# Designing a helical minibinder against a DUF2769 protein

A proline set among helical residues, with methionines and valines close by, marks the site considered here. The target is a DUF2769 domain-containing protein from Pseudomonadota, possibly a single domain of it.

Target sequence: MSEVARTKENLEHCRCMDCPSYTLGCKVKNMPGNVYKLMGDLNDVEHFEALYCAFEKSRCIEEDRGCLCEQCPVHAQYHLNREDYCLKTGGLTEPEAAEAYQNHIEQERLRH

Starting binder, 63 residues: SKIEELFIELSKRLKNKDQRMALRMITYIIDEFNEEDIDEEGAEELIEALEEALEVVKKKLSQ

This is the structural model for those sequences.
């Protein structure tokens, strides 16, 4: 479980959308889902493609092109000490992140 | 353009903080699109994603 609250305020201060690793291609791909989830309550959302320190890792970002976590107000507010949340675990522990990713892979397999 | 029409329609319907944040995510993409050398295929993908987002918003607002 992440210590970072899944709030619109934290998302407003989040630097993930400015990060070099968050490519335009991923932003375009993620936009419809992110918009849908923003129309509701982020506390009901398990996967979101921003504010990765409050959620799980990205399903789209796969290359480290630089990281803004140490410059992020949310990272500072919650006294976080990790980086590359989008690429590694999101706000989850390593075991939690591995389980979350396996559940995603299994869901994609069932759709085929 | 469909992109401008989408923003105008969304701004008319976005009356709270949550809805305005969705608009900002869309504008992030528009601004970056103008900064990068995006080919016609990339532009078509953006248009399709925007159309999908508009349909999602319209469905949520009609509930």
């Amino acid at each position: 479980m992440s210590e970072v609250a899944r709030t619109k305020e934290n998302l407003e201060h989040c630097r993930c959308m400015d990060c070099p690793s968050y490519t335009l291609g991923c932003k375009v791909k993620n936009m419809p889902g992110n918009v849908y989830k923003l129309m509701g309550d982020l506390n009901d959302v398990e996967h979101f493609e921003a504010l990765y320190c409050a959620f799980e890792k990205s399903r789209c970002i796969e290359e480290d092109r630089g990281c803004l976590c140490e410059q992020c107000p949310v990272h500072a507010q919650y006294h976080l000490n990790r980086e590359d949340y989008c690429l590694k675990t999101g706000g989850l522990t390593e075991p939690e992140a591995a389980e979350a990713y396996q559940n995603h892979i299994e869901q994609e397999r069932l759709r085929h | 353009s469909k992109i401008e029409e989408l923003f105008i329609e969304l701004s008319k319907r976005l009356k709270n903080k949550d809805q305005r944040m969705a608009l900002r995510m869309i504008t992030y993409i528009i601004d970056e699109f103008n900064e990068e050398d995006i080919d016609e295929e990339g532009a078509e993908e953006l248009i399709e994603a925007l159309e999908e987002a508009l349909e999602v918003v319209k469905k949520k607002l009609s509930q």

Structures and binding outcomes alike are computed from a model of the interface, not measured. Each design is built on and compared with the current lead, initially the starting binder. Edited residues are always the binder's, and target residues are identified as such.

## Helices 2 and 3 and the loop before them

Q: With glutamine in place of Met21 and leucine in place of Glu32, both in helix 2, is weaker binding predicted?

A: Yes, weaker binding is predicted, and the edits are dropped. The model cannot place either this design or the starting binder reliably, so contacts offer no explanation.

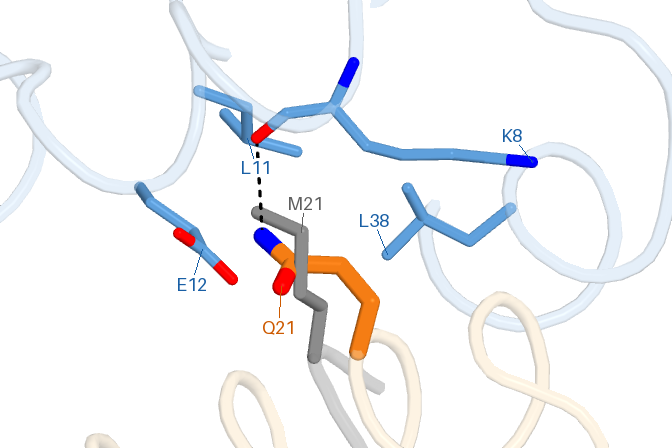
Glutamine in place of Met21 near target Lys8, Leu11, Glu12 and Leu38, with old side chains gray, new ones orange and target residues blue. In every panel, a dashed line is a polar contact in that particular model; the discussion ignores those that don't recur across predictions.

Q: Is a design with glycine in place of Ala49 and proline in place of Glu52 predicted to gain or lose affinity?

A: It is predicted to lose affinity, so the starting binder stays. Its position on the target is still uncertain, but glycine and proline both tend to destabilize helices and may unsettle helix 3.

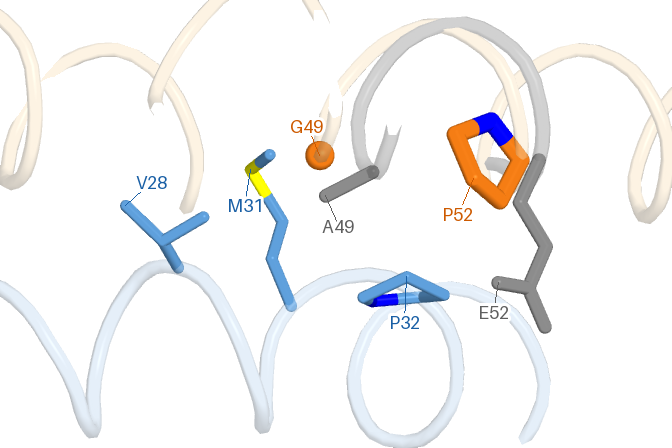
Glycine in place of Ala49 and proline in place of Glu52, near target Val28, Met31 and Pro32.

Q: Is a design with phenylalanine in place of Asp18 and histidine in place of Tyr28 predicted to bind more strongly?

A: Yes, it appears to, and it becomes the current lead. A credible docking position emerges, with loop residue Phe18 against target Leu38. His28, in helix 2, rests on target Met17 and hydrogen-bonds to its backbone. Either edit could be responsible.

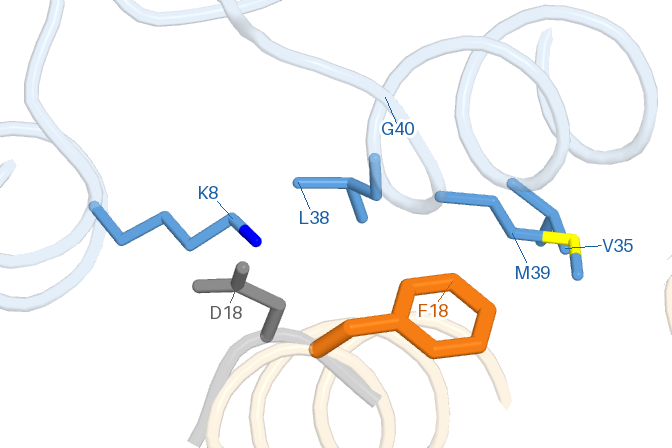
Phenylalanine in place of Asp18, near target Lys8, Val35, Leu38 and Met39.

Q: If we introduce leucine in place of Phe18, should we expect improvement?

A: No, expect a decline; Phe18 stays. The loop side chain trades target Leu38 for Met39. Both pairings are nonpolar, so the contacts do not explain the loss.

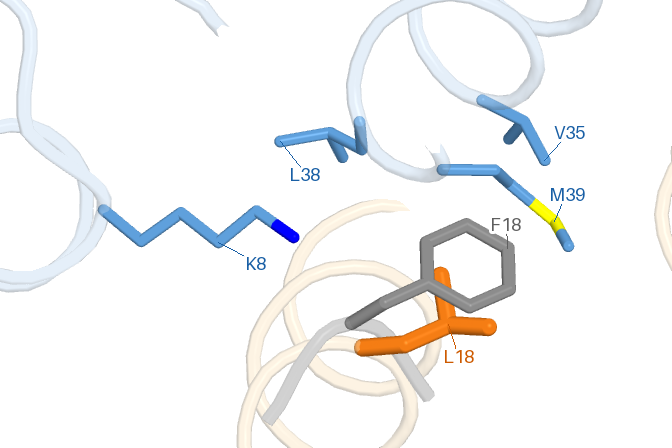
Leucine in place of Phe18, near target Lys8, Val35, Leu38 and Met39.

## The surface around target Lys27 and Met31

Q: How does predicted affinity change with glutamate in place of Ile29 and serine in place of Ala53?

A: It falls, and neither edit is kept. Position 29, in helix 2, still touches target Lys27 and Met31 but loses Met17, as does binder His28. Position 53, in helix 3, remains on target Val35. Polar groups may suit this greasy surface poorly.

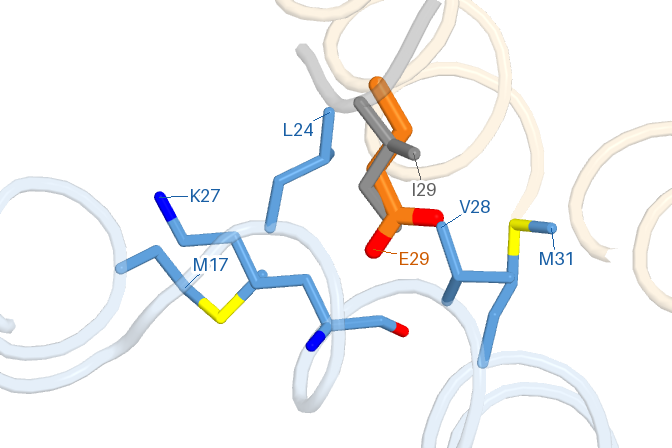
Glutamate in place of Ile29, near target Met17, Lys27 and Met31.

Q: With histidine in place of Glu45 and asparagine in place of Leu50, does predicted binding go down?

A: Yes, it drops sharply, leaving the current lead unchanged. The design no longer docks convincingly. In helix 3, Glu45 only grazes target Val28 while Leu50 lies against Met31, making the lost leucine the likelier, though unproven, cause.

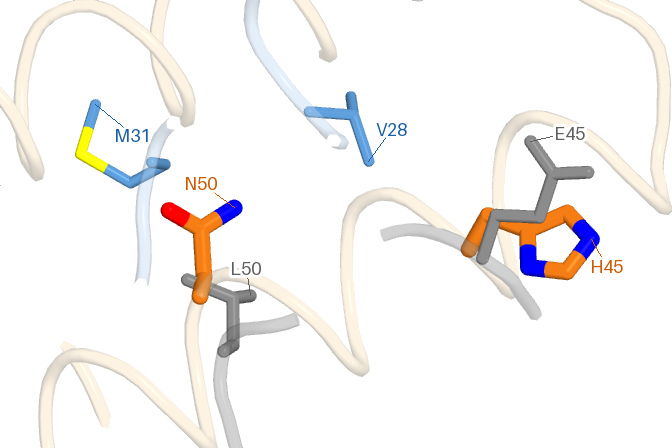
Asparagine in place of Leu50 and histidine in place of Glu45, near target Val28 and Met31.

Q: Is weaker binding expected with glutamine in place of Glu32?

A: No, better binding is expected, and this becomes the current lead. Glu32 touches target Leu24 and forms a salt bridge with Lys27. Gln32 lies against both and hydrogen-bonds to the lysine. Binder His28 also gains a hydrogen bond to that lysine, and binder Glu36 reaches target Leu24. A neutral amide may be easier than a charge to bury beside leucine.

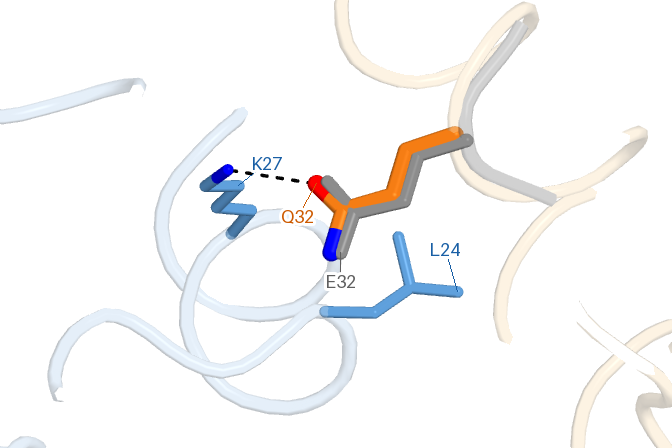
Glutamine in place of Glu32, beside target Leu24 and Lys27.

## From target Glu12 to Pro32

Q: Which way does predicted affinity move with glycine in place of Phe18 and glutamine in place of Ala49?

A: Upward, and both edits carry forward. Phe18 by now leans on target Lys8, whereas glycine merely brushes Lys8, Leu38 and Met39. Gln49 keeps alanine's partners, target Val28 and Pro32. Binder Lys17 gains a salt bridge to target Glu12 and binder Lys60 meets target Tyr36, though some nonpolar contacts disappear. Glycine may let the loop settle differently, but its contribution is not isolated.

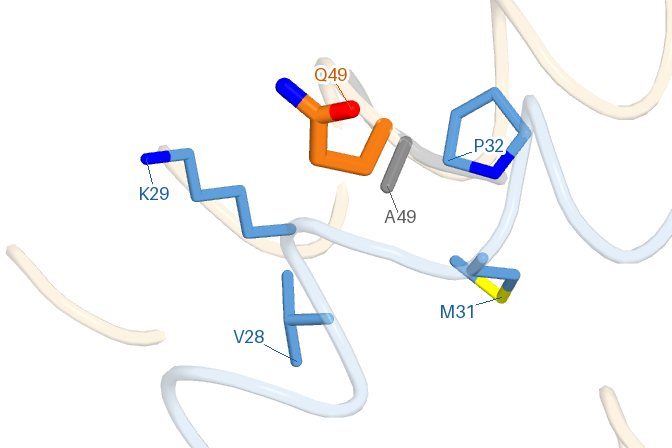
Glutamine in place of Ala49, near target Val28, Lys29, Met31 and Pro32.

Q: Is binding predicted to strengthen with tyrosine in place of Met21 and leucine in place of Gln49?

A: No, it is predicted to be far weaker, and both are discarded. Tyr21 retains target Leu11, Glu12 and Leu38 but loses Lys8, while Leu49 keeps Val28 but loses Pro32. Binder Lys17 also forfeits its salt bridges to target Glu9 and Glu12. The rigid ring may fit less readily than flexible methionine.

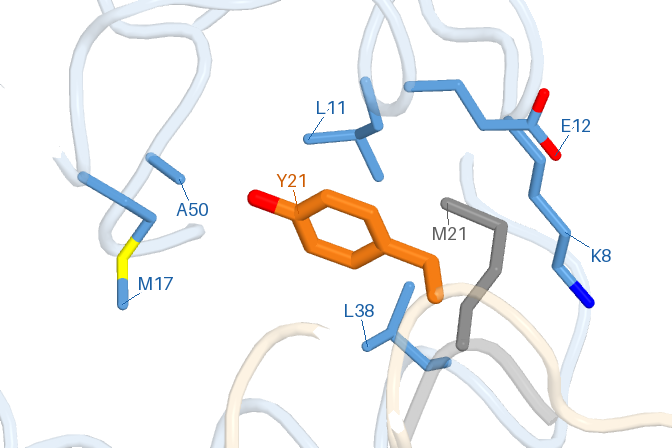
Tyrosine in place of Met21, near target Lys8, Leu11, Glu12 and Leu38.

Q: Should we expect improvement from leucine in place of Met25 and isoleucine in place of Val56?

A: Yes, improvement is expected, giving a new current lead. In helix 2, Leu25 keeps target Met17 but gives up Asn34 and Leu38. In helix 3, the slightly larger Ile56 adds target Pro32 to Val35 and Tyr36. Binder Ala53 gains target Met31 and Val35, suggesting that helix 3 sits more snugly, although binder Lys60 leaves target Tyr36.

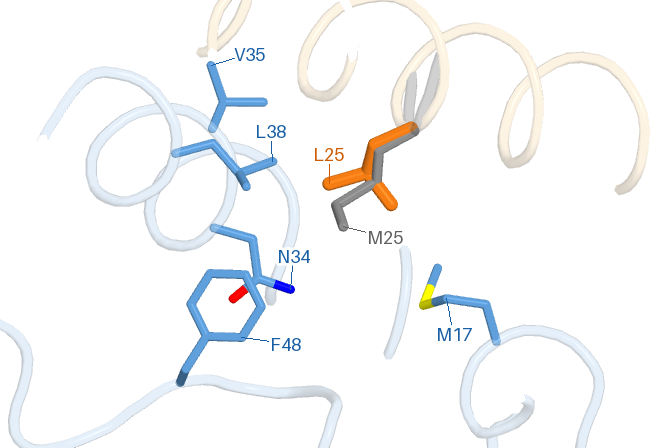
Leucine in place of Met25, near target Met17, Asn34 and Leu38.

Q: What happens to predicted affinity with methionine in place of Lys17 and serine in place of Gln49?

A: It holds about steady, so the current lead stands. In the binder's loop, methionine stays against target Lys8 and Glu12 but cannot form lysine's salt bridges to Glu9 and Glu12. Ser49 still touches target Val28 and Pro32, and its backbone hydrogen-bond partner is Val28 where glutamine's is Lys29. Those salt bridges seem dispensable, unless the edits offset each other.

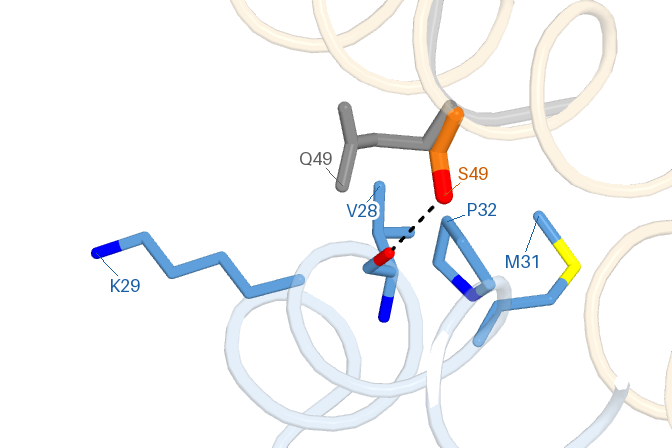
Serine in place of Gln49, near target Val28, Lys29 and Pro32.

## Around target Val35, Leu38 and Met39

Q: With phenylalanine in place of Ala22 and arginine in place of Glu45, does predicted binding go down?

A: Yes, steeply, and neither edit survives. Ala22, in helix 2, nestles against target Val35 and Leu38, while phenylalanine keeps only Val35. Binder Lys17 loses target Glu12, and binder Gln19 loses target Met39. Position 45 only skims target Val28 either way, so crowding by the ring seems the likelier cause.

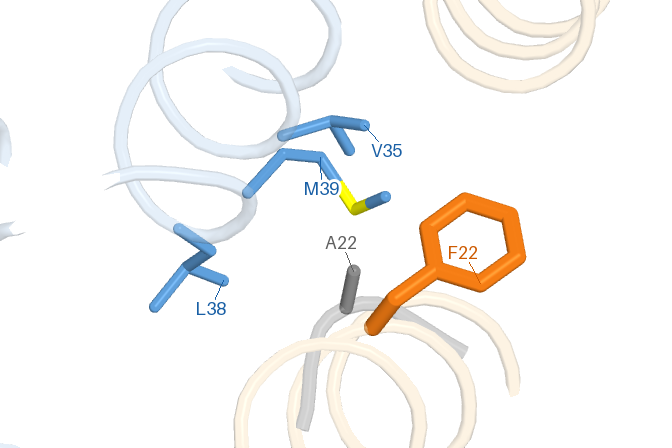
Phenylalanine in place of Ala22, near target Val35, Leu38 and Met39.

Q: Is weaker binding predicted with glutamate in place of Arg24 and leucine in place of Ala53?

A: Yes, much weaker binding is predicted, so both are set aside. Reversing the charge at position 24 in helix 2 removes a salt bridge to target Glu12 and may repel it. Leu53 keeps target Met31 and Val35, but binder Ile56 slips off that valine, perhaps displaced by the added bulk.

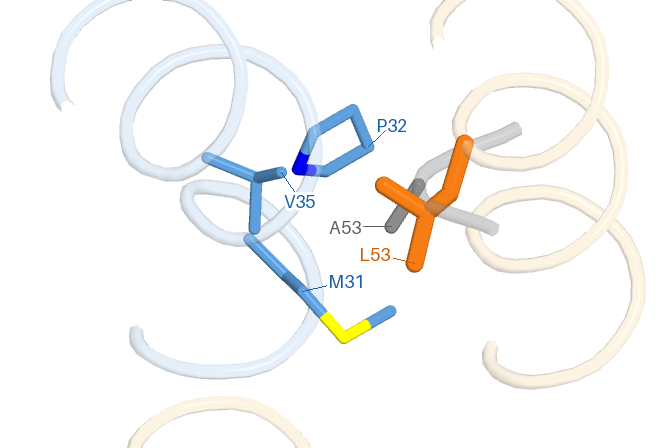
Leucine in place of Ala53, near target Met31, Pro32 and Val35.

Q: Would glutamine in place of Met21, this time alone, raise or lower predicted affinity?

A: Neither; the prediction is about the same, and methionine stays. Glutamine keeps target Lys8 and Leu38 and loses Leu11 and Glu12, while binder Arg24 loses its salt bridge. A new hydrogen bond to the backbone of target Lys8 may compensate.

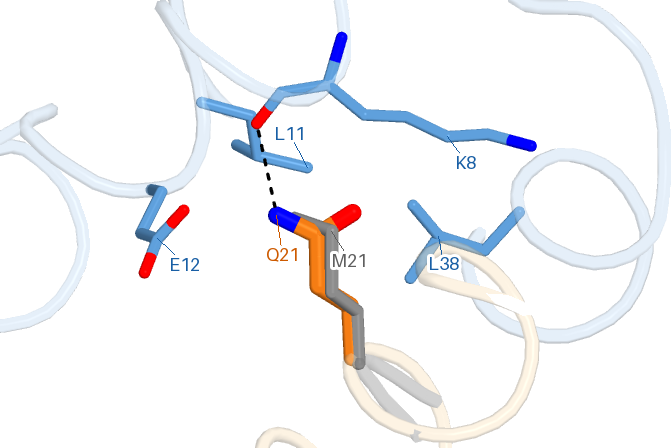
Glutamine in place of Met21, near target Lys8, Leu11, Glu12 and Leu38.

Q: Is binding predicted to strengthen with asparagine in place of Gln19 and threonine in place of Ala53?

A: Yes, it is modelled as stronger, and this becomes the current lead. Loop residue 19 stays on target Met39, while Thr53 keeps Val35 but leaves Met31. Binder Leu14 now reaches target Met39, the binder's Gly18 backbone hydrogen-bonds to target Lys8, and binder Arg20 replaces Lys17 in pairing with target Glu12. The shorter amide may reposition the loop, though the credit cannot be divided.

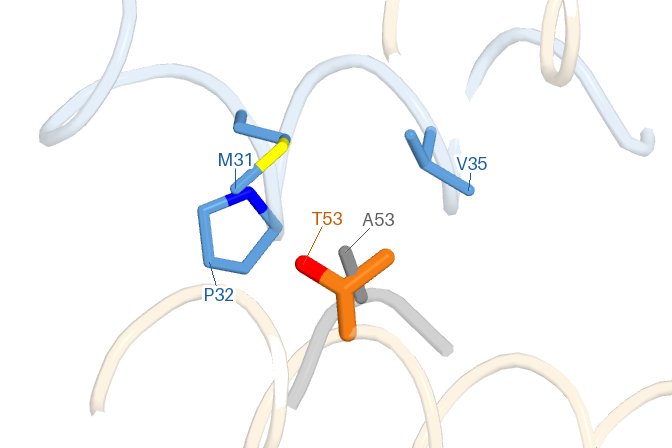
Threonine in place of Ala53, near target Met31, Pro32 and Val35.

Q: If we introduce glutamine in place of Asn19 and valine in place of Ile26, should we expect improvement?

A: No, expect a decline; the current lead stays. In helix 2, the smaller Val26 keeps target Met31 but loses Val35. Gln19 still touches target Met39, yet the contacts just gained by binder Leu14, Gly18 and Arg20 vanish. This fits the idea that asparagine positions the loop, although valine may also contribute.

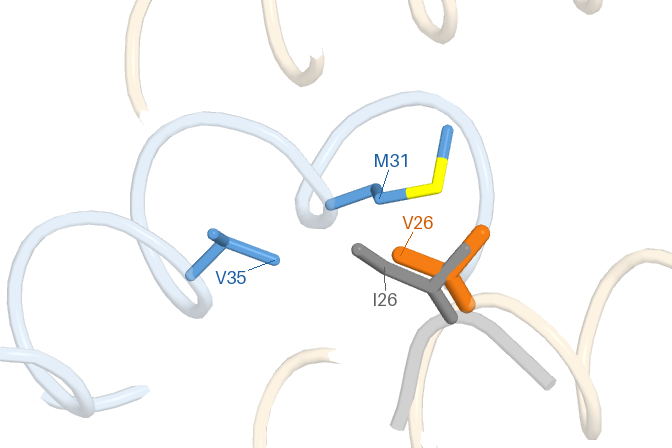
Valine in place of Ile26, near target Met31 and Val35.

## The whole interface

The best design overall carries Gly18, Asn19, Leu25, His28, Gln32, Gln49, Thr53 and Ile56. It is predicted to bind far better than the starting binder, with a confidently modelled interface.

Final binder: SKIEELFIELSKRLKNKGNRMALRLITHIIDQFNEEDIDEEGAEELIEQLEETLEIVKKKLSQ

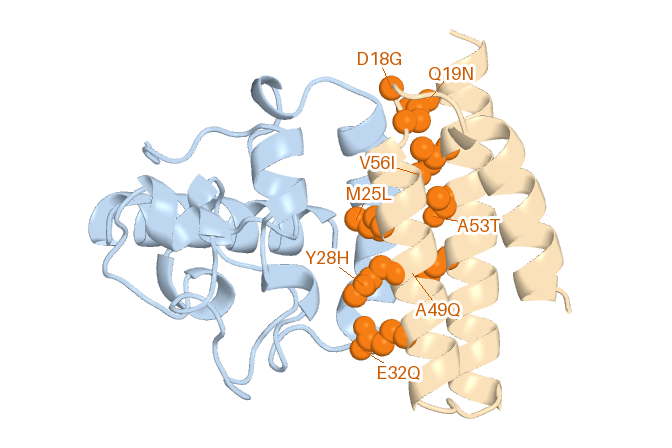
The final complex, with the target pale blue, the binder pale orange and side chains that differ from the start as orange spheres.

The predictions favor nonpolar side chains over the target's central surface: binder Ile26, Ile29 and Leu50 on target Met31, binder Leu25 on target Leu38, and binder Ile56 on target Pro32 and Tyr36. Modest size seems to suit binder Ala22 and Thr53, facing target Leu38 and Val35 respectively.

At one end, they favor neutral hydrogen-bonding groups, binder His28 and Gln32, beside target Lys27; Gln32 is the only gain traced to a single edit. At the other, they favor a Gly18–Asn19 binder loop by target Lys8 and Met39, with binder Arg20 and Arg24 pairing with target Glu12. Binder position 21 accepts methionine or glutamine.

On the evidence of paired edits, the predictions argue against rings at binder positions 21 and 22, leucine at 53, negative charge at 24, polar replacements at 29 and 50, and helix breakers in helix 3.